A leucine on a helix of PtsN, the PTS IIA-like nitrogen-regulatory protein of Alphaproteobacteria, lies at the heart of this target site, with arginines and lysines around it. Both helices of a 66-residue minibinder rest against that leucine. Every structure and binding verdict here comes from computation, not from experiment.

Target sequence: MALADLLAPDAVIPALKANSKKQLLQELASKAAQITGLTEREIFEVILQRERLGSTGVGNGIAIPHGKLTTLPGIVGVFARLDQPIDFEALDDQPVDLVFLLLAPEGAGADHLKALSRIARVLRDQDTVAKLRASDQASAIYTFLTQDEASNAA

Starting binder: MTPKEKVIKFLRDHLQELKDFIEEIDLGSPGDGRLLAVMVFEFLVLFRDFLIRLREEVRRARGEPQ

In silico complex, binder last:
Amino acid sequence: MALADLLAPDAVIPALKANSKKQLLQELASKAAQITGLTEREIFEVILQRERLGSTGVGNGIAIPHGKLTTLPGIVGVFARLDQPIDFEALDDQPVDLVFLLLAPEGAGADHLKALSRIARVLRDQDTVAKLRASDQASAIYTFLTQDEASNAA
Amino acid sequence: MTPKEKVIKFLRDHLQELKDFIEEIDLGSPGDGRLLAVMVFEFLVLFRDFLIRLREEVRRARGEPQ
Repeated sequence: MALADLLAPDAVIPALKANSKKQLLQELASKAAQITGLTEREIFEVILQRERLGSTGVGNGIAIPHGKLTTLPGIVGVFARLDQPIDFEALDDQPVDLVFLLLAPEGAGADHLKALSRIARVLRDQDTVAKLRASDQASAIYTFLTQDEASNAA
Repeated sequence: MTPKEKVIKFLRDHLQELKDFIEEIDLGSPGDGRLLAVMVFEFLVLFRDFLIRLREEVRRARGEPQ
């Protein structure tokens, strides 16, 4: 499973404007609704429900909000780079500027955790993160996220 | 597949993903430690949801009310 299996080119938001964690999650849910045809409300509710169990702000300016939807036919991703970092209640108390939303169907099995692992592997790479932060073009951001390397191809 | 076999399969499949992730990260890195903690936490959430669904499946197979 490569990141290109999760993320379509039109699912990249190169300059997302949000002033709060709640607004960020709403904007991500809105984009995911456009991609999936599901309602923004149902997507927002599952993301928020998961976030209440514990922040998905993993540190170093990165968050990976995620949720399960019984109505999804497959795993779907949305990537956003924020115009300004925001407070996401991240585990290292740093504000967040890079966000990868992951939505998985109920029947995804271990593919849910496999997808989360692939996102984490890409976003732990400091060279990749620097390129994402330096790019304001969705196509360049998509390329940096989906470049086929041995660590991403497994 | 029996309920016990389903649990064993769930654990095998998900723990394999955690093992593969652990093999790729640096456990001495605080950043990678936080990522692992998130991965483990998500595994626990997925397992809880799986067990709830499995219990309902068993109840329905026995004709019991929810």

The leucine is the target's Leu113. Each trial mutates the best design so far, initially the starting binder, and only improvements are carried forward.

On the binder's first helix, Glu17 and Leu18 touch target Leu113, and Glu17 also meets target Lys114. True or false: E17R with L18E strengthens predicted binding?

Prediction: False; binding gets far weaker, and no reliable pose emerges. Burying a charge against target Leu113 or placing arginine near target Lys114 could be responsible.

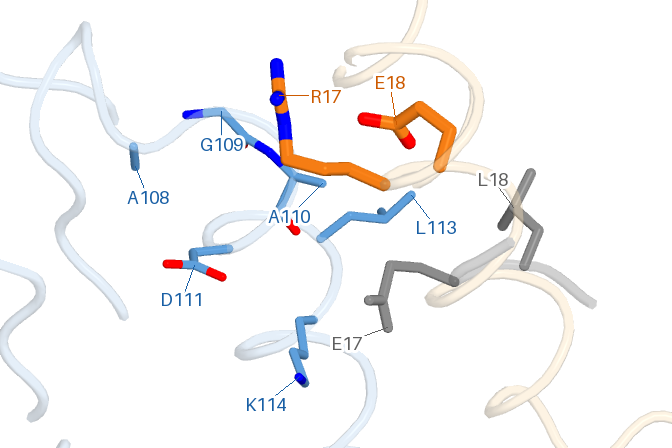
E17R and L18E overlaid on the earlier pose near target Leu113 and Lys114, with old side chains gray, new ones orange and target residues blue. Only one of the repeated predictions is pictured each time, with dashes for its possible hydrogen bonds; the text goes by what most predictions agree on, which may be fewer bonds.

Asp49, on the binder's second helix, forms a salt bridge with target Lys68. Can I make D49E without expecting to lose binding?

Prediction: Yes, binding should hold steady. The longer acid keeps the bridge, suggesting that either length serves.

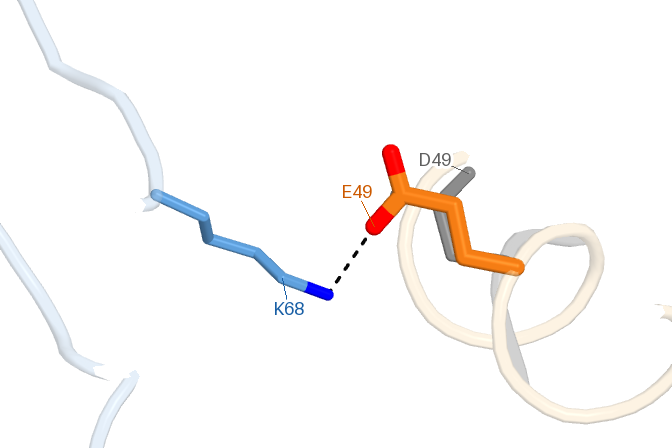
D49E beside target Lys68.

The binder's own Val58, on the second helix, has no lasting target contact. Does V58L represent an improvement in modelled binding?

Prediction: No, it is about the same. Leucine likewise stays off the interface.

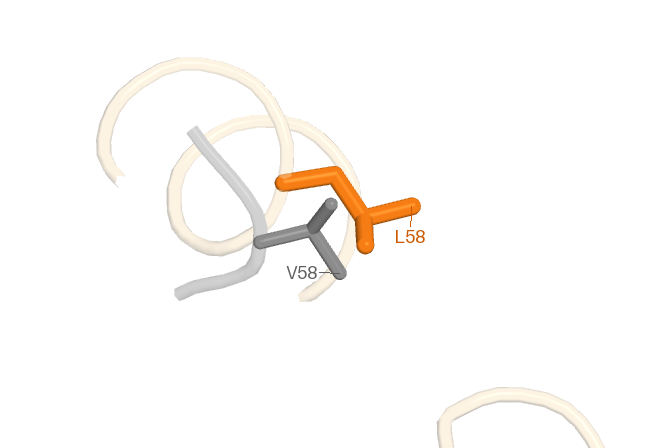
V58L, with no target residue close enough to show.

Met39, on the binder's second helix, nestles against target Leu113, Leu116 and Ser117. Does M39Y reduce predicted binding?

Prediction: Yes, sharply, leaving no trustworthy pose. Tyrosine's rigid, polar-tipped ring probably fits poorly where flexible methionine lay.

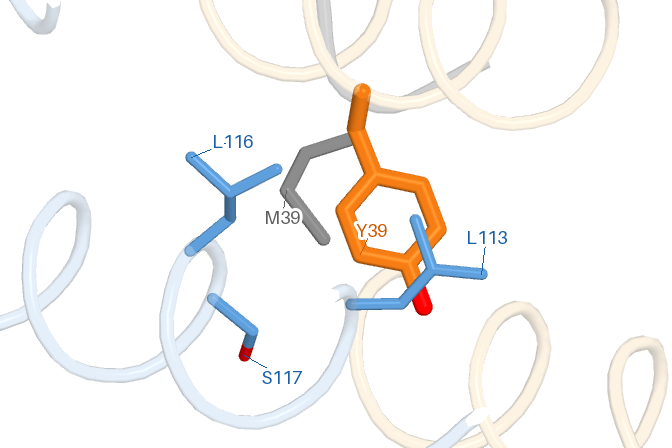
M39Y beside target Leu113, Leu116 and Ser117.

Along the binder's second helix, Leu35 touches target Val58 and Arg124, while Phe41 lies on target Arg50 and Leu53. Good or bad for computed binding: L35S with F41L?

Prediction: Very bad. The binder cannot be placed with confidence. Both mutations remove nonpolar surface, and either could be to blame.

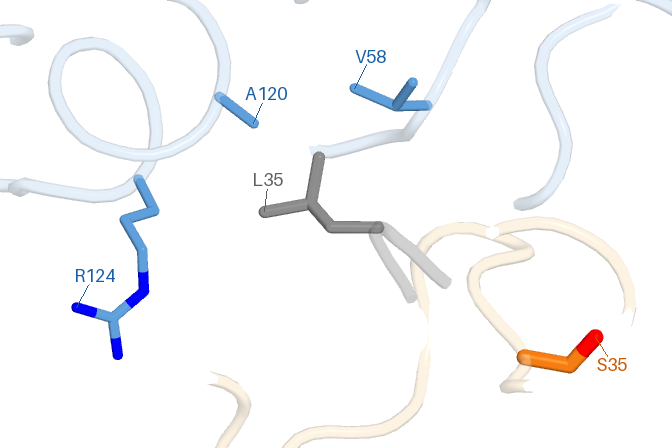
L35S overlaid on the earlier pose near target Val58, Ala120 and Arg124.

His14, on the binder's first helix, rests on target Gly109, Ala110 and Leu113. What does H14Y do to modelled binding?

Prediction: Decline, and a large one. Tyrosine keeps those neighbours and hydrogen-bonds to the target's Gly109 backbone, while binder Arg53 comes near the similarly charged target Lys68. These contacts do not readily explain such a loss.

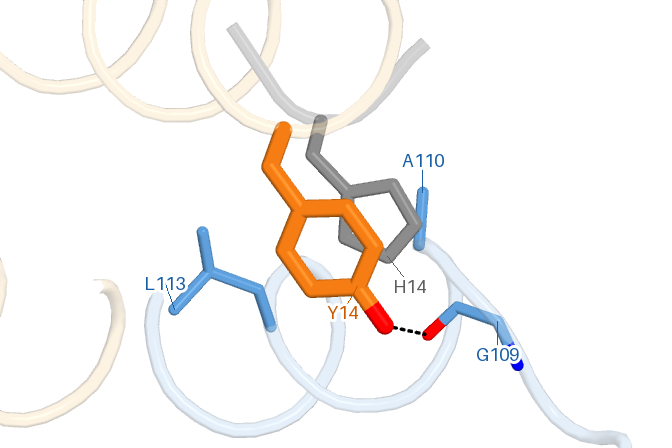
H14Y beside target Gly109, Ala110 and Leu113.

Glu42, midway along the binder's second helix, forms a salt bridge with target Arg50, hydrogen-bonds to target His66 and touches target Leu113 and Leu116. True or false: E42T strengthens predicted binding?

Prediction: True, binding improves, and E42T is kept. Threonine hydrogen-bonds to target Arg50 and His66 and touches target Leu116. A small, neutral side chain may be easier to bury here than an acid.

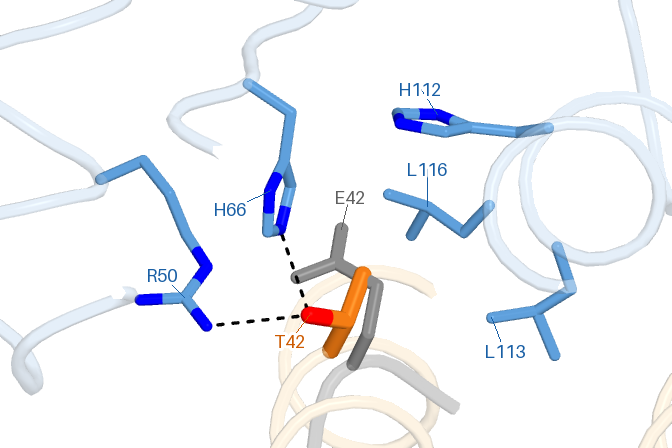
E42T among target Arg50, His66, Leu113 and Leu116.

A helical turn away, binder Val38 touches target Val58. Can I make V38F without expecting to lose binding?

Prediction: Yes, binding should improve, so V38F joins E42T. The ring reaches target Thr56, Val58, Ile64 and His66, probably filling space that valine left empty. That apparently outweighs a few lost contacts, including binder Thr42's hydrogen bond to target Arg50.

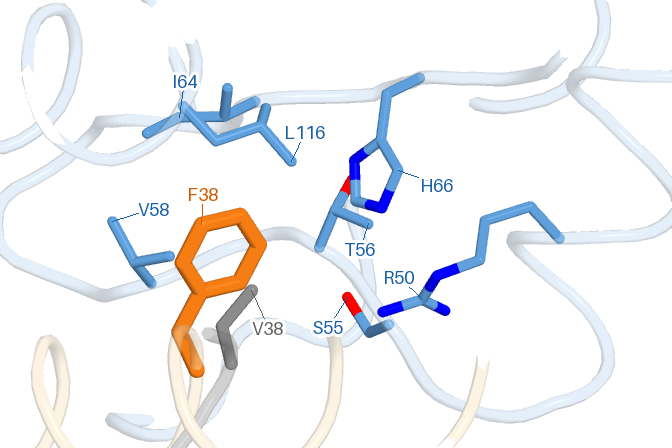
V38F among target Thr56, Val58, Ile64 and His66.

Binder Asp20, on the first helix, only grazes target Arg121, and binder Val58 lies off the interface. Does D20E with V58I represent an improvement in computed binding?

Prediction: No, it is neither better nor worse. Both conservative replacements remain peripheral.

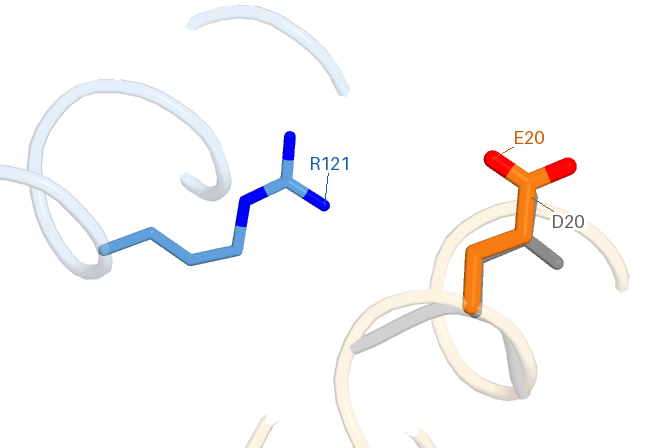
D20E near target Arg121.

Ile25, in the binder's loop, leans on target Arg124, while binder Phe38 sits among target Thr56, Val58, Ile64 and His66. Does I25K with F38Y reduce predicted binding?

Prediction: Yes, greatly, and the pose becomes uncertain. Lysine may repel the target arginine, or tyrosine's hydroxyl may crowd a snug space; this trial cannot separate the two.

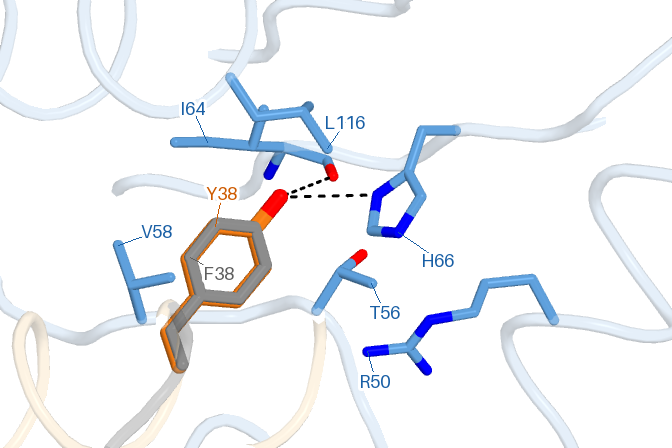
F38Y among target Thr56, Val58, Ile64 and His66.

Phe21, on the binder's first helix, covers target Ser117, Ala120 and Arg121. Good or bad for modelled binding: F21A?

Prediction: Very bad. Alanine merely brushes target Ser117. Binder His14 and Leu18 also lose target Leu113, and binder Ile25 loses target Arg124, suggesting that the ring seats this whole stretch.

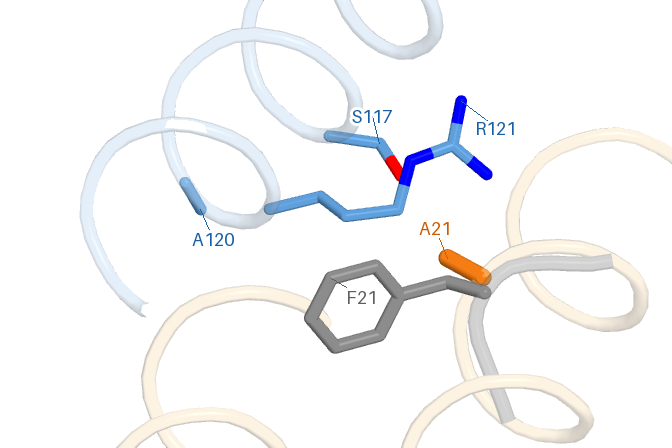
F21A beside target Ser117, Ala120 and Arg121.

Glu24, late in the binder's first helix, lies against target Arg121 in a salt bridge. What effect does E24D have on computed binding?

Prediction: None, essentially. The shorter acid still makes the bridge, which is probably enough.

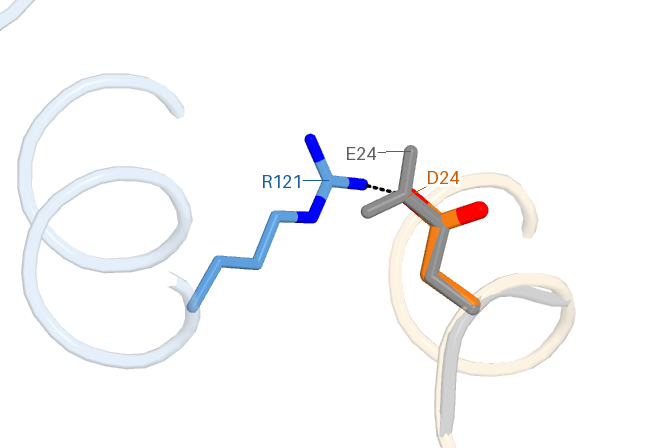
E24D beside target Arg121.

Binder His14 now touches target Ala110 and Leu113, and binder Asp49 pairs with target Lys68. True or false: H14K with D49Y strengthens predicted binding?

Prediction: False; binding gets far weaker, with no dependable pose. Lysine brings charge to a nonpolar patch and tyrosine cannot form a salt bridge, so both may contribute.

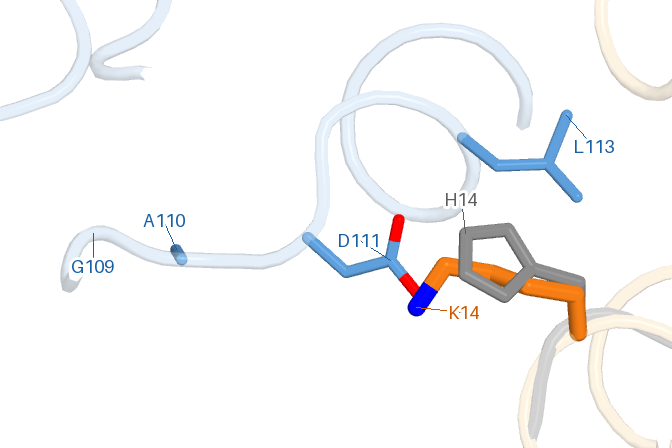
H14K near target Gly109, Ala110, Asp111 and Leu113.

Binder Glu17 touches target Lys114, and binder Met39 meets target Leu113, Leu116 and Ser117. Can I make E17V with M39L without expecting to lose binding?

Prediction: Yes, binding should improve, and both mutations are kept. Valine touches target Leu113 and Lys114, while leucine retains target Leu116 and Ser117. Neighbouring contacts shift, with binder Phe38 now reaching target Leu116. A closer nonpolar fit is plausible, though neither mutation can be credited alone.

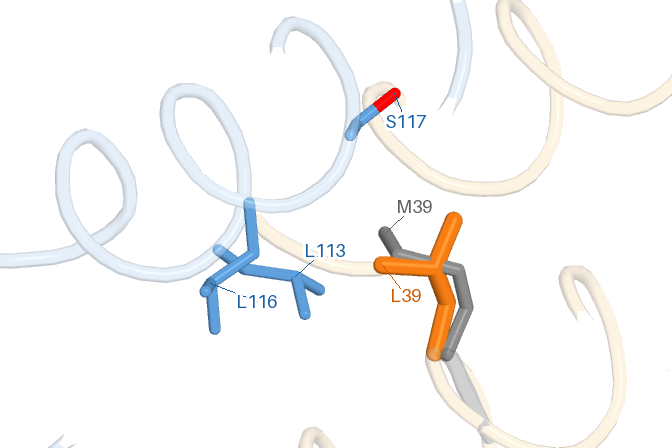
M39L beside target Leu113, Leu116 and Ser117.

Binder Leu39 rests on target Leu116 and Ser117, and binder Phe41 on target Arg50 and Leu53. Does L39F with F41V represent an improvement in modelled binding?

Prediction: No, a regression. The new ring adds target Leu113 and Ala120, but binder Phe38 and Thr42 lose target Leu116, and valine scarcely reaches target Arg50. Crowding at 39 or lost coverage at 41 could explain it.

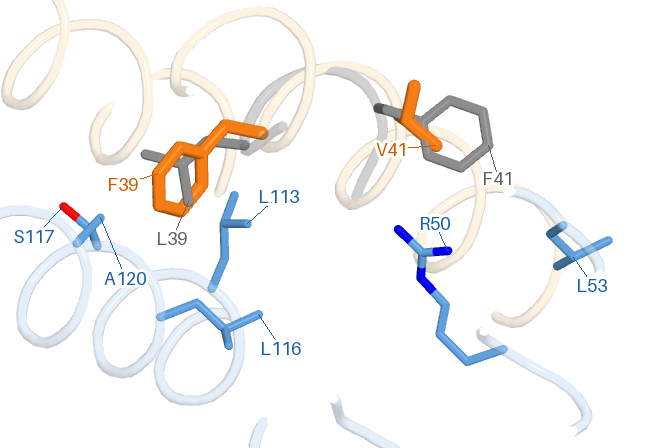
L39F and F41V near target Arg50, Leu53, Leu113 and Leu116.

Arg53, on the binder's second helix, forms a salt bridge with target Glu106. Does R53Y reduce predicted binding?

Prediction: No, binding holds. Tyrosine makes no persistent target contact, so this outlying bridge appears dispensable.

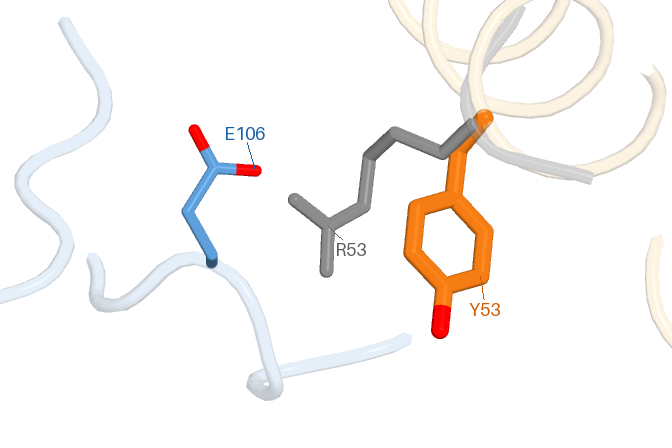
R53Y near target Glu106.

Binder Ile25 still contacts target Arg124, and binder Phe41 target Arg50 and Leu53. Good or bad for computed binding: I25N with F41P?

Prediction: Very bad. Both replacements keep those partners, and asparagine adds a hydrogen bond to target Arg124, so their own contacts explain little. Proline may strain the second helix, where binder Leu35 and Leu39 lose some packing.

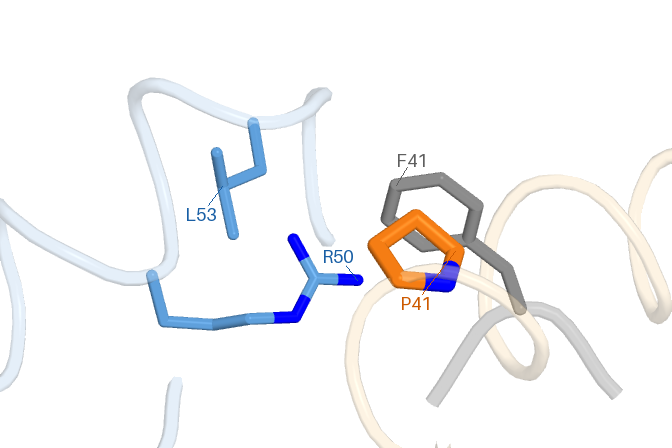
F41P beside target Arg50 and Leu53.

On the binder's first helix, Asp13 skims target Ala110, and Phe21 lies against target Ala120 and Arg121. What does D13M with F21E do to modelled binding?

Prediction: Decline, and a steep one. Methionine stays marginal, while glutamate hydrogen-bonds to target Ser117 and pairs with target Arg121, which loses its bridge to binder Glu24. Given the F21A result, the missing ring is the likelier cause.

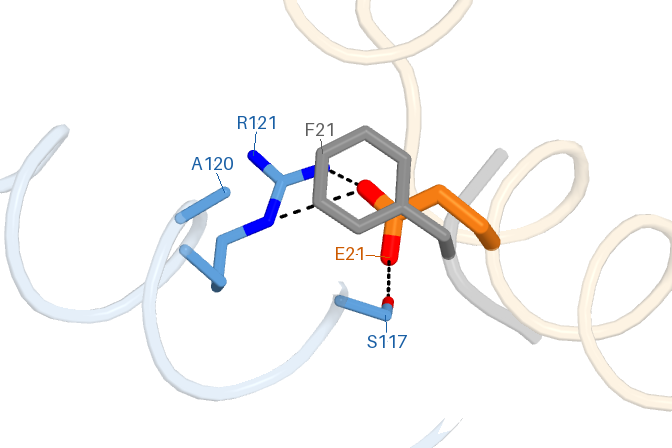
F21E beside target Ser117, Ala120 and Arg121.

The best design overall carries E17V, V38F, M39L and E42T, and its predicted binding is far better than the starting binder's, with a confidently modelled interface.

Final binder: MTPKEKVIKFLRDHLQVLKDFIEEIDLGSPGDGRLLAFLVFTFLVLFRDFLIRLREEVRRARGEPQ

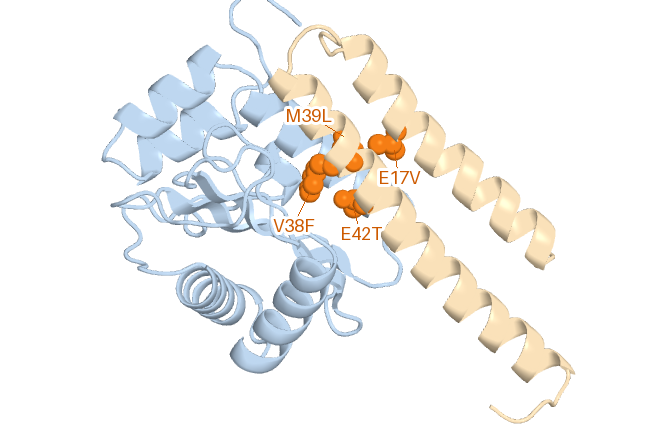
The final complex, with the target pale blue, the binder pale orange and the side chains of E17V, V38F, M39L and E42T as orange spheres.

What does this target want from a binder? The predictions favor a largely nonpolar core with phenylalanine at binder positions 21 and 38, one against target Ala120 and Arg121, the other among target Thr56, Val58, Ile64 and His66. They prefer small, neutral threonine to glutamate at binder position 42. Binder His14, Val17, Leu18 and Leu39 cover the target helix bearing Leu113, while binder Ile25, Leu35 and Phe41 extend the packing, though most of these are tested only in paired mutations.

At the rim, either acid serves at binder positions 24 and 49, opposite target Arg121 and Lys68, and binder positions 20, 53 and 58 tolerate the mutations tried. The predictions disfavor removing the ring at binder position 21 or placing tyrosine at 14 or 39. With less certainty, they also argue against putting charge on the nonpolar face, shrinking its side chains at 35 and 41, or introducing proline into the second helix.